# Fitting a minibinder to an Acinetobacter PglD domain

How does a small protein grip a surface that mixes exposed hydrocarbon, polar backbone and charges of both signs? That is the problem at this site on a PglD N-terminal domain-containing protein from Acinetobacter. A 64-residue minibinder meets it with two helices. All structures and binding changes here are a computer model's predictions, and none is measured.

Target sequence: MLNKPSLLILGAGGYGLAVAEAAELSGQWQEIMFADDRWPATQHVAEYNIVTNIANLNQLQNTQLQAIVAVGNNTLRQQWQQTLRALGIELTSVIHPKTVVSPTADIGLGVSVMAGCVISYKTVINDGVILNIGTLLDHDVVIEEFAHLSVGVKVAGGQTIAAHSFLEVGTCILH

Starting binder: MTKRQLKREILREKVPGAREIRDAFREEAAESPDPEDREDIEQRYADFVAALIELDREITEAFR

Backbone model:
Amino acid sequence: MLNKPSLLILGAGGYGLAVAEAAELSGQWQEIMFADDRWPATQHVAEYNIVTNIANLNQLQNTQLQAIVAVGNNTLRQQWQQTLRALGIELTSVIHPKTVVSPTADIGLGVSVMAGCVISYKTVINDGVILNIGTLLDHDVVIEEFAHLSVGVKVAGGQTIAAHSFLEVGTCILH
Amino acid sequence: MTKRQLKREILREKVPGAREIRDAFREEAAESPDPEDREDIEQRYADFVAALIELDREITEAFR
Repeated sequence: MLNKPSLLILGAGGYGLAVAEAAELSGQWQEIMFADDRWPATQHVAEYNIVTNIANLNQLQNTQLQAIVAVGNNTLRQQWQQTLRALGIELTSVIHPKTVVSPTADIGLGVSVMAGCVISYKTVINDGVILNIGTLLDHDVVIEEFAHLSVGVKVAGGQTIAAHSFLEVGTCILH
Repeated sequence: MTKRQLKREILREKVPGAREIRDAFREEAAESPDPEDREDIEQRYADFVAALIELDREITEAFR
């Protein structure tokens, strides 16, 4: 019988806590912990431990460990994801259980999908994408890597959102 | 297999090997009583990590 992995969330800000809640509710991880550059001066956020900073990720015991980057800055999120791979730390995605995800959708690694999102028929979500609360993606949408779609973004069918885009709260991308 | 899916697979396939090498470096350091030898091992590992990060960037660029 396989033990559940632990989850390391990089970034202990408000979004990191929201990702931690989504991960708790999904039941996929035995323990949730943080990496944040305030460590070691700050060693806790809410009920969670902050166990390292980014510079010292190489010191972690990574047996049964998966990681996700939960910072809004797209370039920084990409850089930290590259570091995780180089350190042999497995990337994962975190999907809130209160989402609607088509079985035909293709979701990459390091993706966070928050409550109320809909990912429709044949839509592709590339690596490192953030889909914040209530983002609605119609059929055949492509979200390129490290894009950040904020709360309530709506994307019409067939549209492509460029890599590293930031779409503000409530943005509507039309046909 | 799409270009995007191929890139994702290539990047993912590097991870288990990187983990094995990290474990090997940590085992070597743990078995080395001389602080100078441990420091040399850590530097070699840091160089390896930097090379893997550069490879990640090259792969990303090649699929742009």

Every mutation is in the binder. Each candidate is made from the running best, initially the starting binder, and compared with it.

## 1. Tyr45 to Asn

What is the expected binding outcome of Tyr45 to Asn?

Result: Probably greatly diminished binding. Tyr45, on the binder's second helix, lays its ring against target Leu87. With Asn, the model finds no reliable binding arrangement. A short, polar amide is presumably poor cover for an exposed leucine, so Tyr stays.

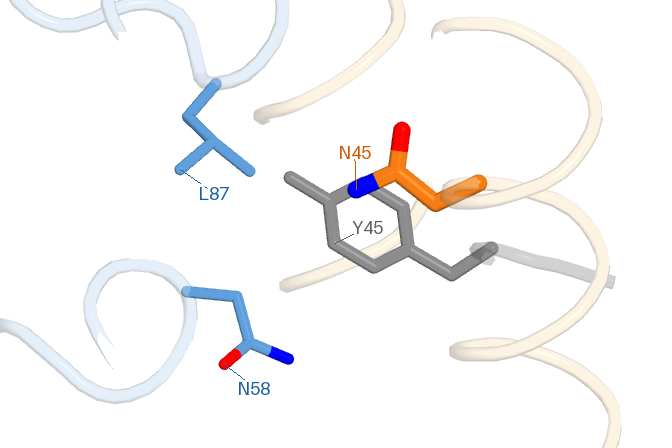
Tyr45 to Asn, overlaid on the running best's pose near target Asn58 and Leu87, with the old side chain gray, the new one orange and target residues blue. Only one of the repeated predictions is pictured each time, with dashes for its possible hydrogen bonds; the text follows the consensus of the predictions, so the two can differ.

## 2. Arg19 to Gln

How does the Arg19 to Gln candidate compare with the running best in predicted affinity?

Result: It falls short. Position 19, on the first helix, rests against target Gly88 whether it holds Arg or Gln. The mutation removes a charge and shortens the side chain, but the contacts do not explain the decline.

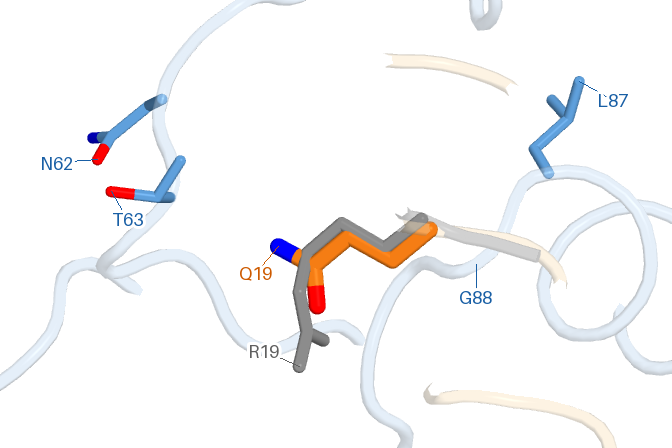
Arg19 to Gln beside target Asn62, Thr63, Leu87 and Gly88.

## 3. Arg22 to Trp and Asp23 to Tyr

After Arg22 to Trp and Asp23 to Tyr, is the binder predicted to attach better?

Result: No, far less well. On the first helix, Arg22 only grazes the target around Asn58, Leu60 and Leu87, while Asp23 has no consistent partner. The candidate cannot be placed with confidence. Two bulky rings may be hard to accommodate here, though neither can be blamed individually.

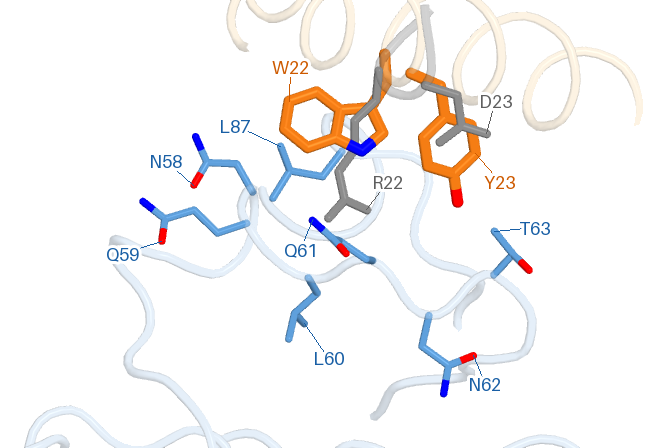
Arg22 to Trp and Asp23 to Tyr near target Asn58, Leu60, Asn62 and Leu87.

## 4. Arg19 to Lys and Leu52 to Val

What is the call on Arg19 to Lys with Leu52 to Val: keep, cut or indifferent?

Result: Cut; predicted binding worsens sharply. Arg19 lies against target Gly88, and Leu52, on the second helix, against target Ala86. After the mutations, no dependable complex emerges. Lys preserves the charge and Val the hydrophobic character, so the trouble may lie in reach or shape at either position.

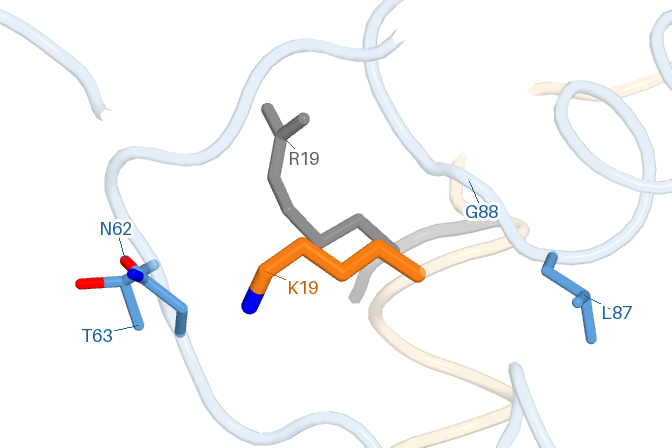
Arg19 to Lys near target Asn62, Thr63, Leu87 and Gly88.

## 5. Asp23 to Gly and Asp56 to Gly

What binding outcome is expected from Asp23 to Gly with Asp56 to Gly?

Result: Probably much weaker binding. Asp23 makes no lasting contact, but Asp56, on the second helix, sits against target Gln82 and forms a salt bridge with target Arg85. The candidate's placement is uncertain. Gly cannot supply that charge pair, and its flexibility may also loosen both helices.

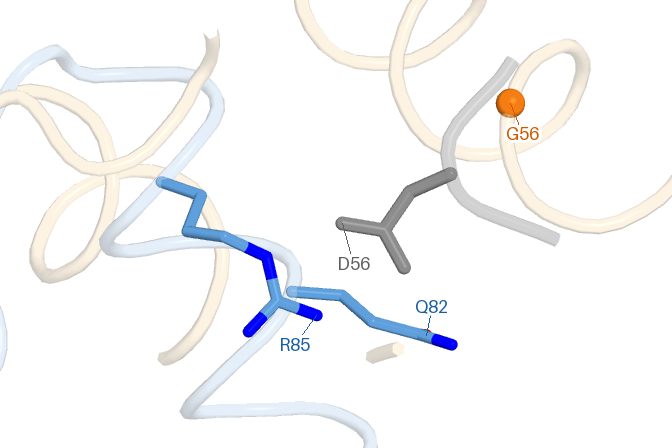
Asp56 to Gly, overlaid on the running best's pose beside target Gln82 and Arg85.

## 6. Ala18 to Gln

How does the modelled affinity of the Ala18 to Gln candidate compare with the running best?

Result: It falls far short. Ala18, on the first helix, just brushes target Arg85, Ala86 and Gly88. With Gln, the model settles on no convincing arrangement. Light contact need not mean spare room: a methyl group may fit where a longer, polar side chain struggles.

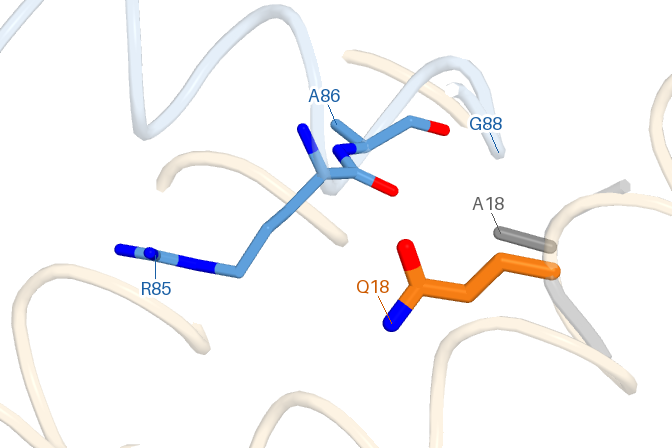
Ala18 to Gln, overlaid on the running best's pose by target Arg85, Ala86 and Gly88.

## 7. Leu52 to Ile

Is the binder expected to attach better after Leu52 to Ile?

Result: No, much less well. Leu52 presses on target Ala86, whereas the Ile candidate has no trustworthy bound position. The two residues are isomers, which points to shape. Ile branches next to the backbone, as does the Val in candidate 4, and that geometry may suit this spot poorly.

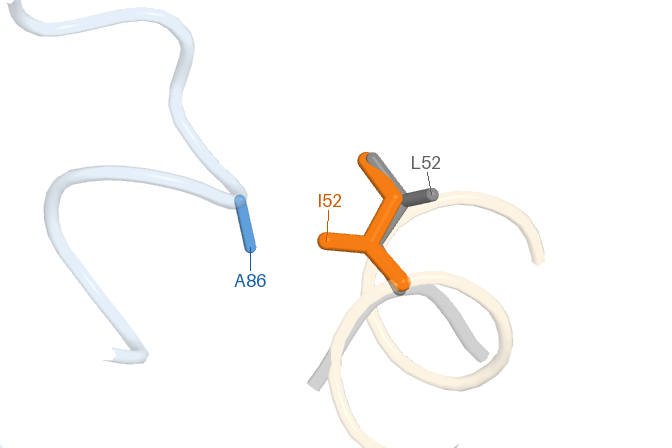
Leu52 to Ile, overlaid on the running best's pose next to target Ala86.

## 8. Arg4 to Tyr and Arg22 to Ser

Keep, cut or indifferent: Arg4 to Tyr with Arg22 to Ser?

Result: Cut; modelled binding drops steeply. Arg4, early in the first helix, touches target Val124 and Asn126 and pairs with target Glu144, while Arg22 skims the surface. The candidate yields no reliable complex. Tyr cannot replace the salt bridge and Ser has little reach, so both could contribute.

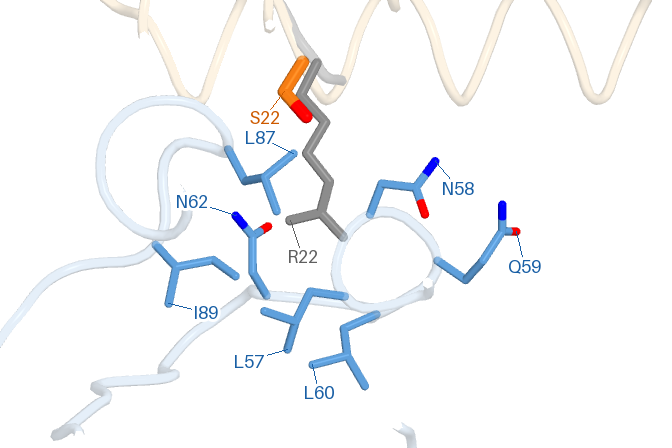
Arg22 to Ser, overlaid on the running best's pose near target Asn58, Leu60, Asn62 and Leu87.

## 9. Val15 to Leu and Arg26 to Asp

What is the expected effect of Val15 to Leu with Arg26 to Asp?

Result: Probably a large loss of binding. On the first helix, Val15 nestles against target Arg85 and Gly88, and Arg26 hydrogen-bonds to the backbone of target Asn58. Where the candidate sits is unclear. Leu adds bulk and Asp cannot donate a hydrogen bond as Arg does; either might be responsible.

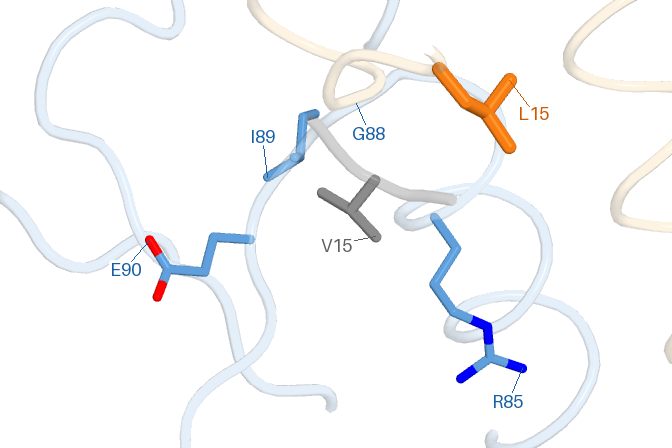
Val15 to Leu, overlaid on the running best's pose near target Arg85, Gly88, Ile89 and Glu90.

## 10. Val15 to Ile

How does the Val15 to Ile candidate measure up to the running best in computed affinity?

Result: It trails by a wide margin. Ile meets target Arg85 and Gly88 just as Val does, and binder Arg4 even gains a salt bridge with target Asp106. These contacts do not account for the loss. One possibility, consistent with the Leu candidate, is that position 15 has no room for an extra carbon.

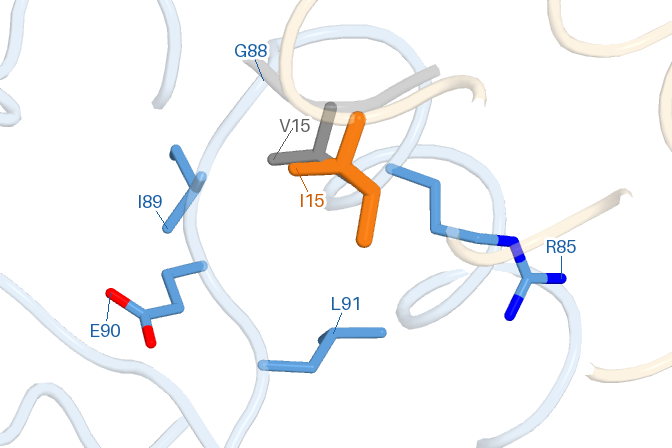
Val15 to Ile beside target Arg85, Gly88, Ile89 and Glu90.

## 11. Arg26 to Thr and Ile53 to Gly

Does the model have the binder attaching better after Arg26 to Thr and Ile53 to Gly?

Result: No, it attaches far less well. Arg26 reaches the backbone of target Asn58, and Ile53, on the second helix, covers target Gln82 and Thr83. No credible arrangement is found for the candidate. Shortening one side chain and removing the other plausibly takes support from both helices.

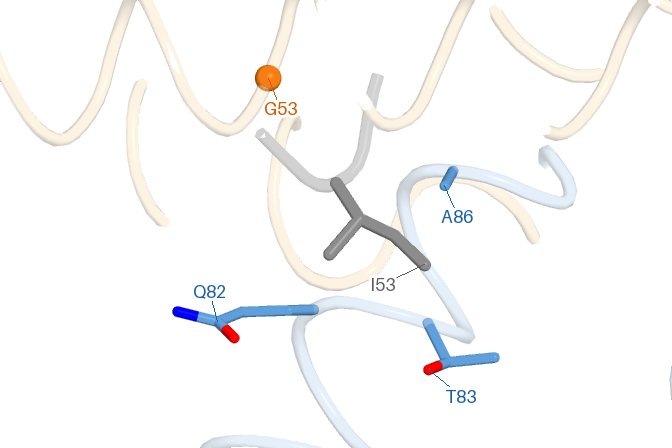
Ile53 to Gly, overlaid on the running best's pose by target Gln82, Thr83 and Ala86.

## 12. Lys14 to Leu

What is the call on Lys14 to Leu: keep, cut or indifferent?

Result: Keep; predicted binding improves. Lys14, on the first helix, puts a positive charge near the positive target Arg85. Neutral Leu makes only glancing contact with that arginine, so the gain probably comes from relieving repulsion. It arrives even though binder Arg8 loses its salt bridge with target Asp127. This candidate becomes the running best.

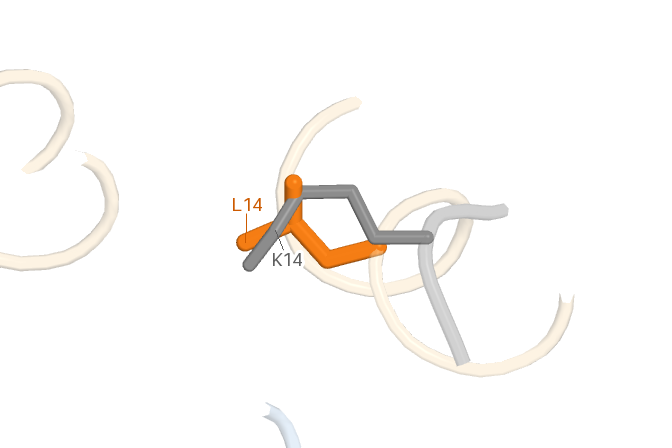
Lys14 to Leu, with no target residue close enough to be drawn.

## 13. Ala18 to Tyr

What binding outcome is expected for Ala18 to Tyr?

Result: Probably diminished binding. In the running best, Ala18 now sits against target Ala86. Tyr retains that contact and adds one with target Arg85, yet touching more of the target does not help. The ring may disturb a close fit that the methyl group allows.

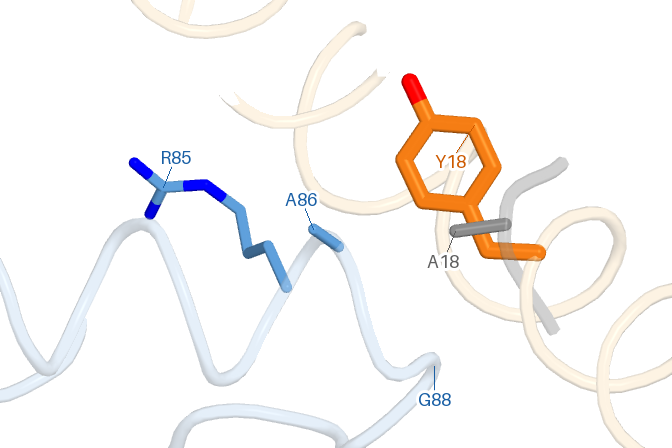
Ala18 to Tyr beside target Arg85, Ala86 and Gly88.

## 14. Arg19 to Ala and Ala29 to Leu

How does the candidate with Arg19 to Ala and Ala29 to Leu compare in predicted affinity?

Result: It outperforms the running best and takes its place, carrying Leu14, Ala19 and Leu29 forward. Arg19 both leans on target Gly88 and hydrogen-bonds to its backbone; Ala keeps only the packing. Position 29, further along the first helix, has no regular target contact as Ala or Leu.

The contacts leave the gain unexplained. Ala may fit Gly88 more neatly than the longer Arg, Gln or Lys, or Leu29 may steady the binder, but neither mutation is tested alone.

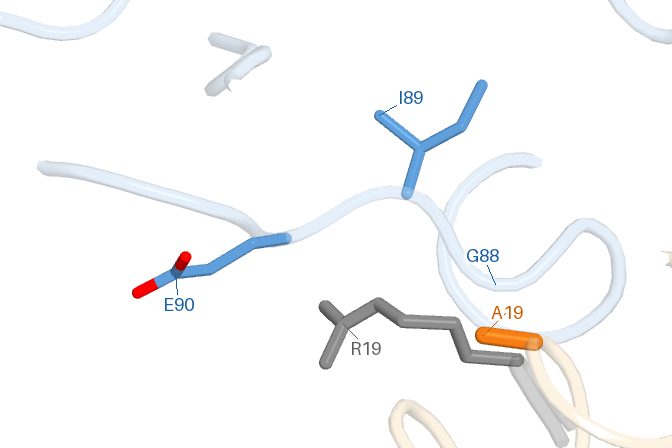
Arg19 to Ala near target Gly88, Ile89 and Glu90.

## 15. Leu11 to Tyr and Arg26 to Leu

After Leu11 to Tyr and Arg26 to Leu, is attachment predicted to improve?

Result: No, the binder attaches less well. Position 11, on the first helix, lies against target Arg85 either way. Arg26 by now hydrogen-bonds to target Gln61 and the backbone of target Asn58 and Leu60, while Leu merely skims that stretch.

Binder Arg22 trades its bond to target Gly88 for one to the Leu60 backbone and packs against target Asn58 and Leu87. Binder Ala18 loses its packing with target Ala86. The missing Arg26 bonds are a plausible cause, although Tyr11 may share the blame.

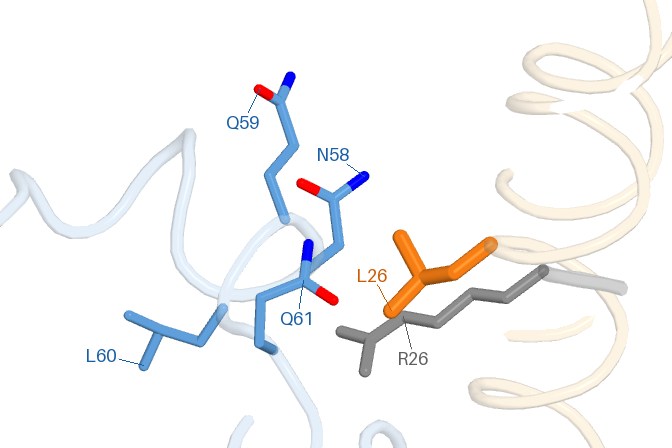
Arg26 to Leu beside target Asn58, Gln59, Leu60 and Gln61.

## 16. Tyr45 to Met

Keep, cut or indifferent: Tyr45 to Met?

Result: Cut; computed binding worsens. Met fails to hold the contact that Tyr makes with target Leu87, and binder Arg22 loses its hydrogen bond to the target's Gly88 backbone. Taken with the Asn candidate, this suggests that a broad, rigid ring covers Leu87 better than a polar or a flexible hydrophobic side chain.

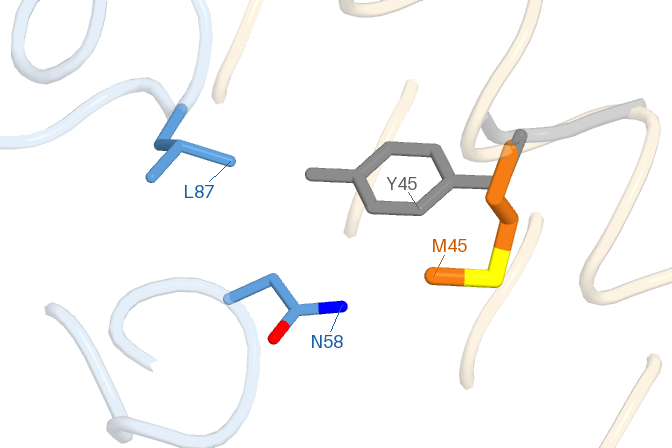
Tyr45 to Met near target Asn58 and Leu87.

## 17. Leu11 to Tyr and Ala18 to Gly

What is the expected outcome of Leu11 to Tyr with Ala18 to Gly?

Result: Probably severely diminished binding. Tyr11 meets target Arg85 as Leu does, but Gly18 only grazes target Ala86, where Ala packs. Binder Ile53 also loses its contact with Ala86, while binder Arg26 gains packing against target Gln61. Removing the methyl group may leave a gap or weaken the helix, though Tyr11 again prevents a clean attribution.

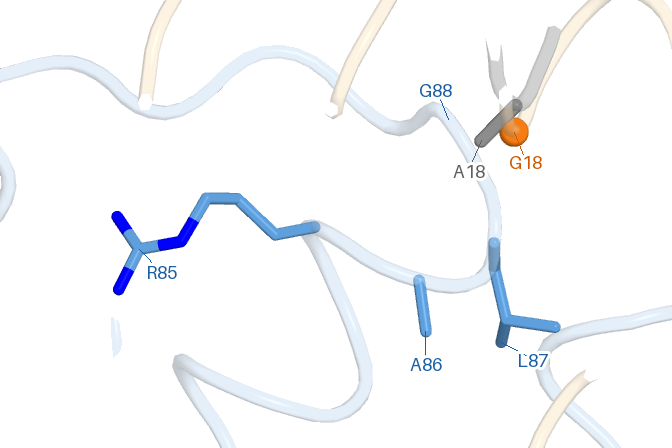
Ala18 to Gly by target Arg85, Ala86, Leu87 and Gly88.

## 18. Ala18 to Leu

How does the Ala18 to Leu candidate compare with the running best in modelled affinity?

Result: It falls far short. Leu still touches target Ala86, but binder Ile53 no longer does, as if the added bulk holds the second helix away. Gln, Tyr and Leu all fare worse than Ala, suggesting a tight space. Size cannot be the whole story, since the largest, Tyr, costs least.

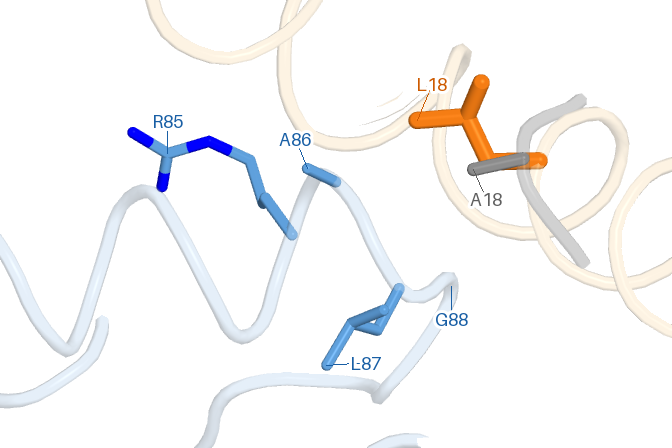
Ala18 to Leu beside target Arg85, Ala86, Leu87 and Gly88.

## 19. Arg22 to Gln

Is the binder predicted to attach better after Arg22 to Gln?

Result: No, it attaches less well. In the running best, Arg22 hydrogen-bonds to the backbone of target Leu87 and Gly88. Gln bonds to target Asn62 instead. Backbone carbonyls at the end of a helix are good partners for a positive donor, which may explain why the exchange is unfavorable.

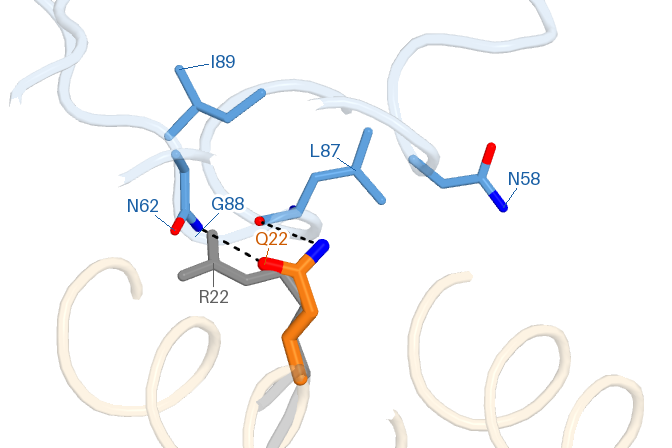
Arg22 to Gln near target Asn58, Asn62, Leu87 and Gly88.

## The final design

The overall best is candidate 14, which combines Lys14 to Leu, Arg19 to Ala and Ala29 to Leu. It is predicted to bind far better than the starting binder, with a confidently modelled interface.

Final binder: MTKRQLKREILRELVPGAAEIRDAFREELAESPDPEDREDIEQRYADFVAALIELDREITEAFR

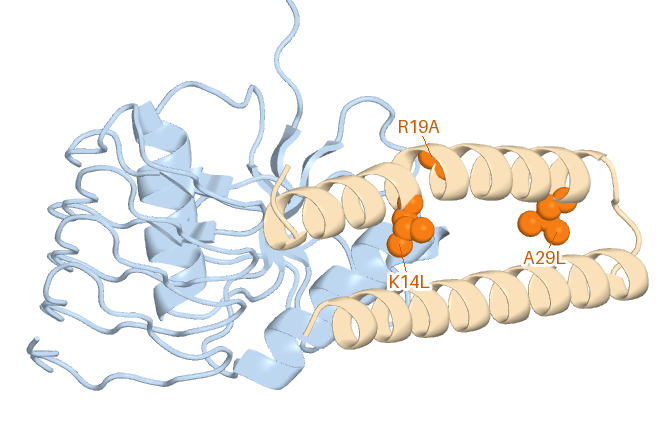
The whole final complex, with the target pale blue, the binder pale orange and the side chains that differ from the start as orange spheres.

## What this target wants from a binder

The predictions favor a closely fitted nonpolar center over the target's stretch from Arg85 to Gly88. Binder Leu11, Val15, Ala18 and Ala19 supply it from one helix, and Tyr45, Val49, Leu52 and Ile53 from the other. The clearest preferences are Val at 15, Ala at 18, the Tyr ring at 45 and Leu at 52. Ala19 and Leu29 are supported only as a pair.

Around that center, the favored design matches charges. Binder Arg4 pairs with target Glu144, Lys7 with Glu145, Arg8 with both Asp106 and Asp127, and Asp56 with Arg85. Binder Arg22 and Arg26 act as long hydrogen-bond donors to the target backbone. Of these polar positions, only 22 is tested alone.

The predictions argue against a positive charge at binder position 14, near target Arg85, and against extra bulk at 15 or 18. They also disfavor branching next to the backbone at 52 and, more tentatively, glycine in the contacting helices.